# Designing an antibody Fv against a Bacteroidales DUF3127 protein

The target is a DUF3127 domain-containing protein from Bacteroidales, though this sequence may be just one domain of it. The binding site lay mainly along strands and loops near its N-terminus, flanked by a proline-rich stretch toward the C-terminus.

Target sequence: MEIKGRIIHVLPLQEGVSKAGNPWKKQEYVLETEEQYPRKVCFNLFGDKVDQYPAAIGDDVTVSFDLESREFNGRWYTDVRAWKIEKSAPAAQAVPDMPPMPNDIPPFPPAPAAPDLAPSSTDDLPF

Starting Fv: VH: QVQLQQPGSELVRPGASVKLSCKASGYTLTVRLFHWVKQRPGQGLEWIGNIDRIFLYINYNEKFKRKATLTVDTSSNTAYMELSSLTSEDSAVYFCTVFAPMYWGQGTSVTVSS VL: DVVMTQTPLSLPVSLGDQASISCRSSQSLLDPNGENNLHWYLQKPGQSPKLLIYKASDRLSGVPDRFSGSGSGTDFTLKISRVEAEDLGVYFCSQDITAVYTFGGGTKLEIK

Numbering is sequential along each chain, so it may differ from standard antibody schemes. All structures and outcomes here were computed, and none was measured. Each mutant was built on, and compared with, the best design so far, called the incumbent.

## CDR-L1, CDR-H2 and their neighbors

The first mutant changed light Asn33 to Glu and light Asp58 to Asn. Asn33 had grazed target Phe72 and Asp123, while Asp58 lay against target Lys19. Predicted affinity was essentially unchanged, so the incumbent stayed. In a shifted pose, Glu33 formed a salt bridge with target Arg70, Asn58 had no steady contact, and heavy Tyr57 reached target Pro12. The gains and the loss may have canceled.

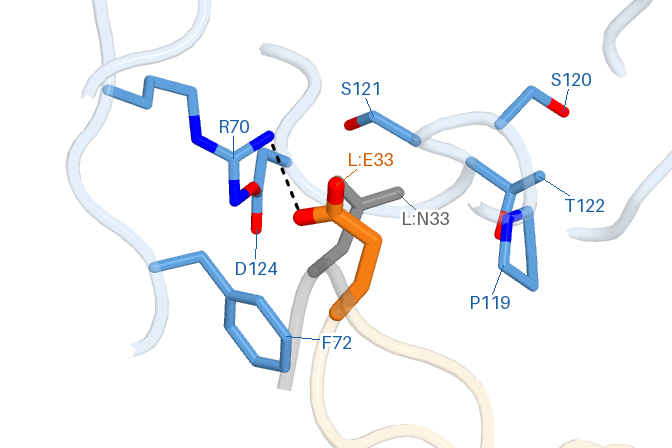
Light Asn33 to Glu near target Arg70 and Phe72, with the old side chain gray, the new one orange and target residues blue. The close-ups each come from a single predicted structure, whose polar contacts are dashed; a bond that most other predictions lack is treated as absent in the text.

Next came heavy Tyr57 to Glu with light Glu35 to Asp. Tyr57 had hydrogen-bonded to the backbone of target Val10 and rested on Pro110, while Glu35 sat near the like-charged target Asp123. The predicted effect was strongly negative, and no reliable pose emerged. Glutamate probably could not reproduce the ring's packing on proline, and Asp35 kept the negative charge.

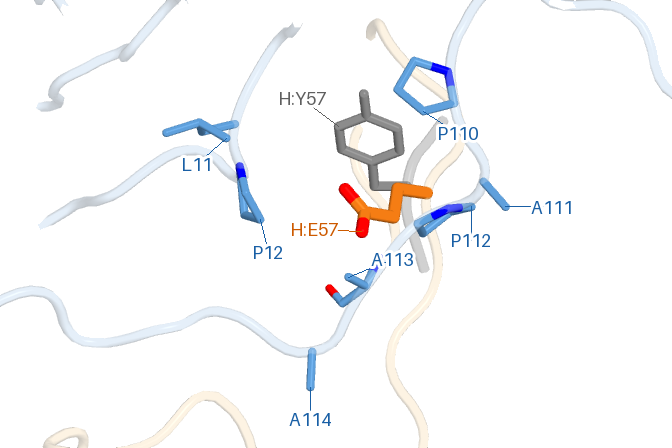
Heavy Tyr57 to Glu, overlaid on the incumbent's pose near target Pro12 and Pro110.

Heavy Val31 to Ile was paired with heavy Phe55 to Leu. The valine had only brushed target Lys25, and the phenylalanine packed against target Val10. This mutant was a poorer predicted binder, with an uncertain placement. Both replacements stayed hydrophobic, suggesting that shape mattered in at least one position.

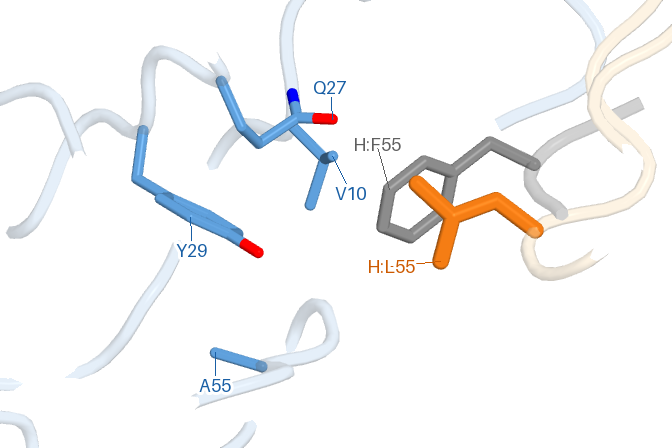
Heavy Phe55 to Leu beside target Val10, Tyr29 and Ala55.

## The heavy-chain center and nearby light-chain contacts

Another mutant changed heavy Arg32 to Asp and heavy Leu33 to Arg. Both originals had contacted target Leu13. Arg32 also hydrogen-bonded to target Gln27, and Leu33 lay against target Glu15. The pair was expected to reduce affinity sharply, and the Fv could not be placed with confidence. Aspartate may have been too short to reach Gln27, and arginine too polar to cover Leu13.

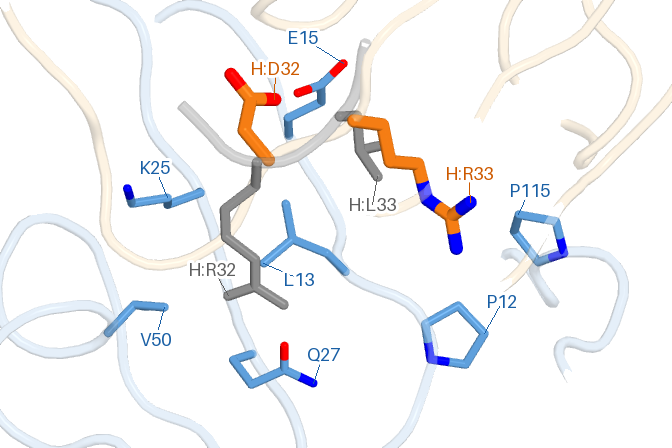
Heavy Arg32 to Asp and Leu33 to Arg, overlaid on the incumbent's pose near target Leu13, Glu15 and Gln27.

Heavy Ile58 to Leu accompanied heavy Phe99 to Leu. Ile58 had no lasting target contact, whereas Phe99 sat on target Pro23. The combination was computed to be highly unfavorable and gave no dependable pose. Aromatic rings stack well on proline, making the lost phenylalanine the likelier cause.

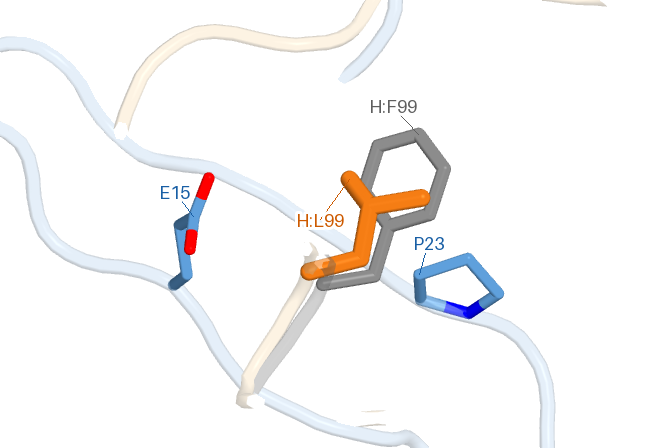
Heavy Phe99 to Leu beside target Glu15 and Pro23.

Heavy Tyr57, the partner of target Val10 and Pro110, was then changed to Ile, along with light Asn33 to Leu at the fringe of target Phe72 and Asp123. This was a much poorer predicted binder, without a settled pose. Like glutamate, isoleucine lacks tyrosine's ring and hydroxyl, which could explain both results, though neither replacement was tested alone.

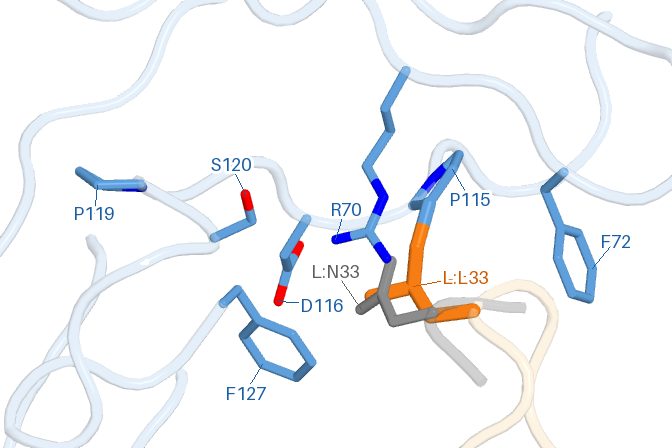
Light Asn33 to Leu near target Arg70, Phe72 and Pro115.

The next replacements were heavy Ala100 to Thr and light Tyr54 to Lys. Ala100 had hydrogen-bonded through its backbone to target Glu15 and nestled against Gly16. Tyr54, a framework residue, covered target Gly16 and Val17. The predicted effect was severely negative, leaving the binding mode unresolved. Threonine's branch may have crowded a close backbone approach, or lysine's charge may have suited the nonpolar patch badly.

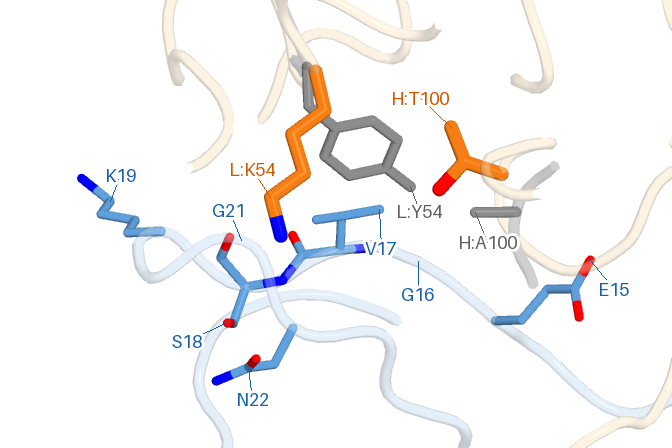
Heavy Ala100 to Thr and light Tyr54 to Lys, overlaid on the incumbent's pose near target Glu15, Gly16 and Val17.

Heavy Ile58 to Arg and heavy Phe99 to Ser again altered a noncontacting residue and the ring on target Pro23. The mutant was expected to reduce affinity greatly and had no trustworthy pose. Serine would leave the proline largely uncovered, although an effect of position 58 on CDR-H2 could not be excluded.

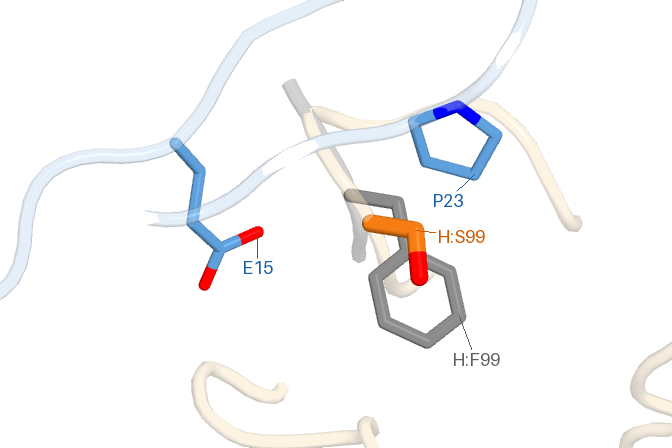
Heavy Phe99 to Ser beside target Glu15 and Pro23.

## Around the light-chain loops

Light Asp31, which just reached target Phe72, became Asn, and light Ala99, which had no steady contact, became Phe. This was computed to be unfavorable, and the placement was uncertain. The old contacts offered little explanation, though the added bulk may have fitted poorly.

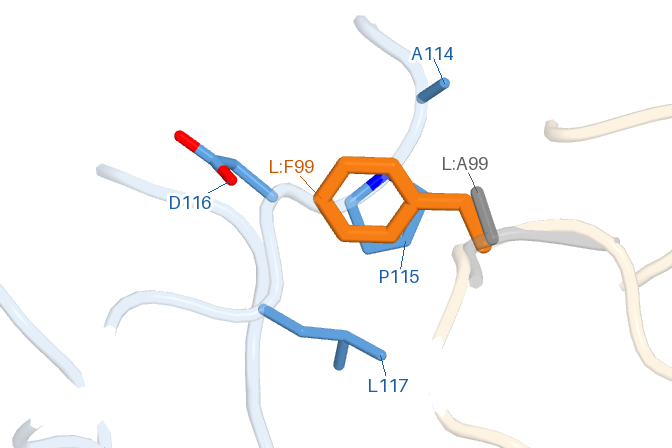
Light Ala99 to Phe, overlaid on the incumbent's pose near target Pro115 and Asp116.

Light Asp31 to Lys was combined with light Tyr54 to Val, altering the glancing contact with target Phe72 and the cover over target Gly16 and Val17. The predicted effect was positive, and this mutant became the incumbent. Lys31 only skimmed target Asp116, as Val54 did target Val17. However, the pose shifted, bringing heavy Phe55 onto target Tyr29 and light Pro32 onto target Ala113. The benefit may have come from this reseating, and neither replacement could be credited separately. Evidently the Tyr54 ring was dispensable here.

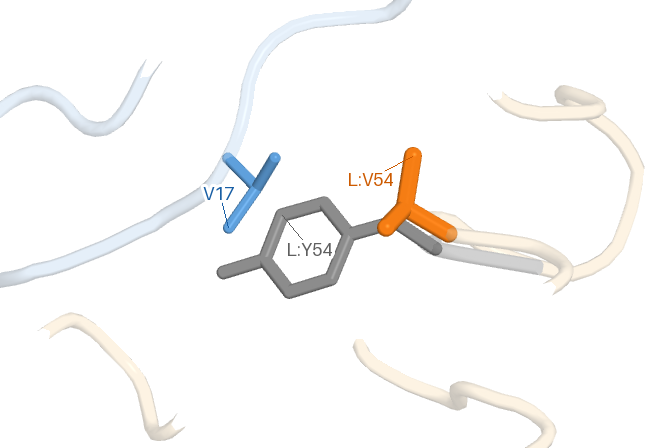
Light Tyr54 to Val beside target Val17, with the earlier binder overlaid on the new pose.

On that background, heavy Leu29 to Phe was joined by light Asn33 to Glu. Leu29 had grazed target Asp51, and Asn33 by then rested on target Pro115. The mutant was a better predicted binder, and both replacements were carried forward. Phe29 remained marginal to Asp51, while Glu33 packed against target Tyr77. Light Pro32 left target Phe72 and Ala113 to pack on Tyr77 and hydrogen-bond to it through its backbone. This new CDR-L1 foothold plausibly helped. Glu33 had found a different partner in the first mutant, so its role seemed to depend on context.

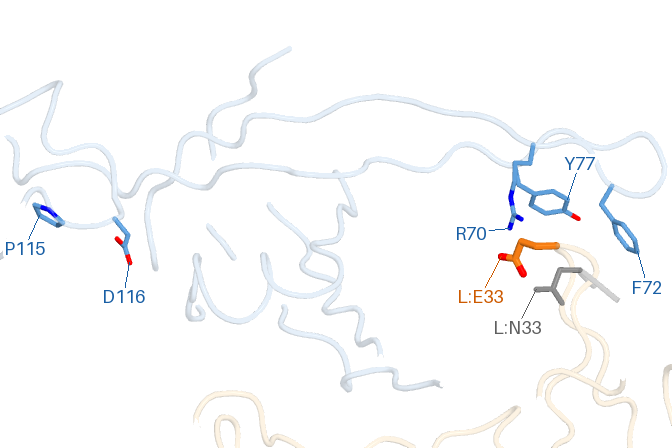
Light Asn33 to Glu near target Phe72, Tyr77 and Pro115.

## Contacts along the target's N-terminal strands

Heavy Phe55, packed against target Val10, was changed to Tyr on its own. The replacement was expected to enhance affinity and entered the incumbent. With another pose shift, Tyr55 kept Val10, added packing on target Ala55, and hydrogen-bonded to target Tyr29 and the Ala55 backbone. Tyrosine apparently preserved the ring that leucine had lacked while adding a hydroxyl where polar partners were available.

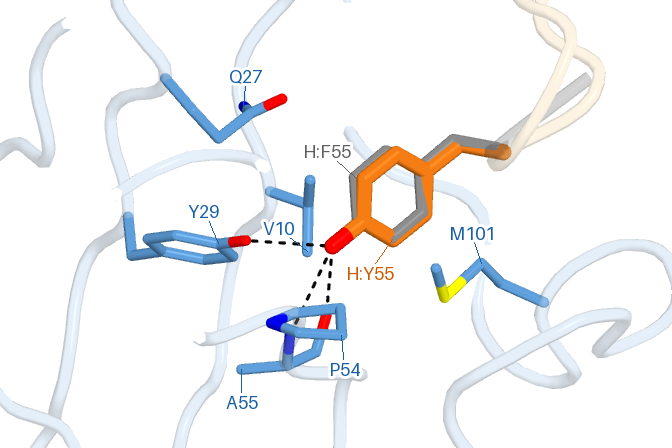
Heavy Phe55 to Tyr among target Val10, Tyr29 and Ala55, with the earlier binder overlaid on the new pose.

Heavy Phe99 to Lys came with light Leu60 to Val. Phe99 had still covered target Pro23, and Leu60 contacted target Val17 and Lys19. The pair was computed to be very unfavorable, with no convincing pose. Every replacement of Phe99 had removed the ring and fared badly, but the shorter valine may also have lost packing.

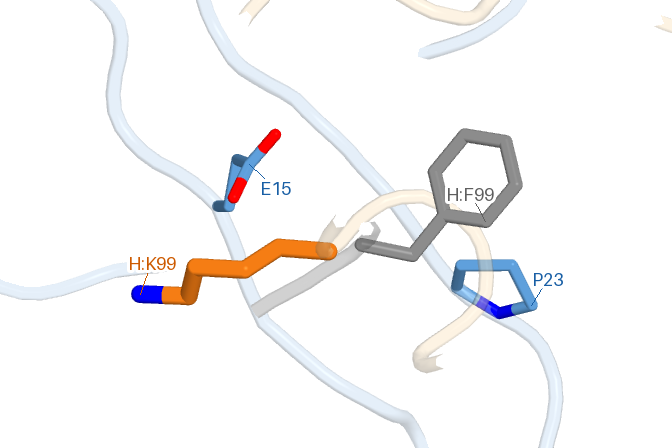
Heavy Phe99 to Lys, overlaid on the incumbent's pose near target Glu15 and Pro23.

Heavy Arg32 to His was tested with heavy Leu56 to Met. Arg32 had packed on target Leu13 and hydrogen-bonded to Gln27, while Leu56 had no steady partner. The result was a far poorer predicted binder. In a shifted pose, His32 kept Leu13, packed on target Lys25, and hydrogen-bonded to Lys25 and target Asp51 instead of Gln27. Met56 still made no steady contact. As with aspartate, losing arginine's reach may have been costly, and the new bonds did not rescue the mutant.

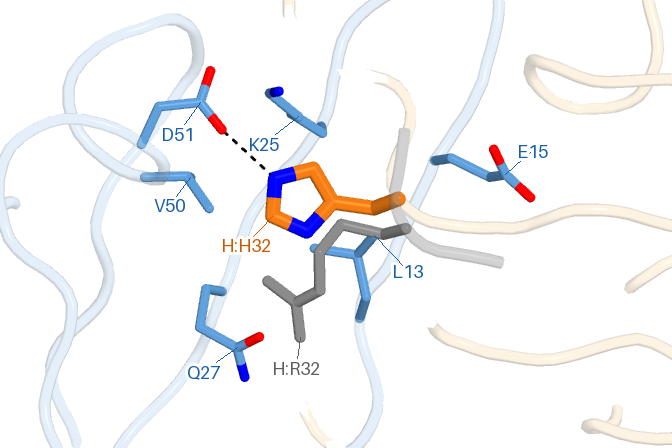
Heavy Arg32 to His among target Leu13, Lys25, Gln27 and Asp51.

## What this target wants from a binder

The best design carried heavy Leu29 to Phe and Phe55 to Tyr, plus light Asp31 to Lys, Asn33 to Glu and Tyr54 to Val. It was a far better predicted binder than the starting Fv, with a confidently modeled interface.

Final Fv: VH: QVQLQQPGSELVRPGASVKLSCKASGYTFTVRLFHWVKQRPGQGLEWIGNIDRIYLYINYNEKFKRKATLTVDTSSNTAYMELSSLTSEDSAVYFCTVFAPMYWGQGTSVTVSS VL: DVVMTQTPLSLPVSLGDQASISCRSSQSLLKPEGENNLHWYLQKPGQSPKLLIVKASDRLSGVPDRFSGSGSGTDFTLKISRVEAEDLGVYFCSQDITAVYTFGGGTKLEIK

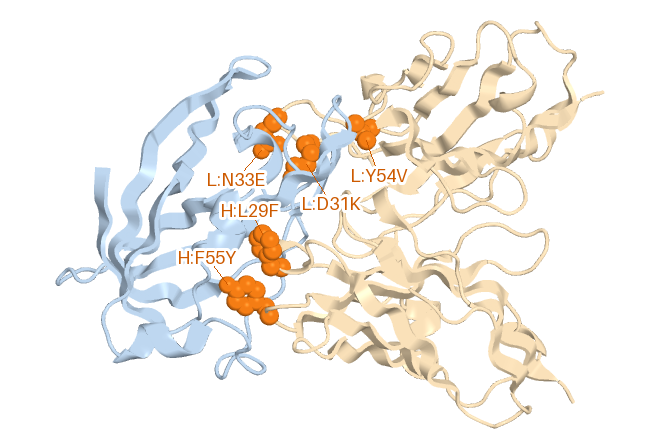
The final complex, with the target pale blue, the binder pale orange and the changed side chains as orange spheres.

The predictions favored aromatic residues at three heavy positions: Tyr55 by target Val10, Tyr29 and Ala55, Phe99 on target Pro23, and Tyr57, which ended up against target Met101. They also favored the long heavy Arg32 and hydrophobic heavy Leu33 over target Leu13, with a small heavy Ala100 against target Gly16. Heavy His35 and the Ala100 backbone supplied hydrogen bonds to target Glu15.

In the preferred model, heavy Met102 and light Leu51 and Leu60 gave target Val17 nonpolar cover, and light Asp58 formed a salt bridge with target Lys19. CDR-L1 was more adaptable, with Glu33 on target Tyr77 and Lys31 on target Ala111.

The predictions argued against removing those heavy-chain rings, shortening heavy Arg32, or putting charge on the nonpolar contacts. Those warnings all rest on paired replacements, leaving the added hydroxyl at heavy position 55 as the only predicted gain traced to a single change.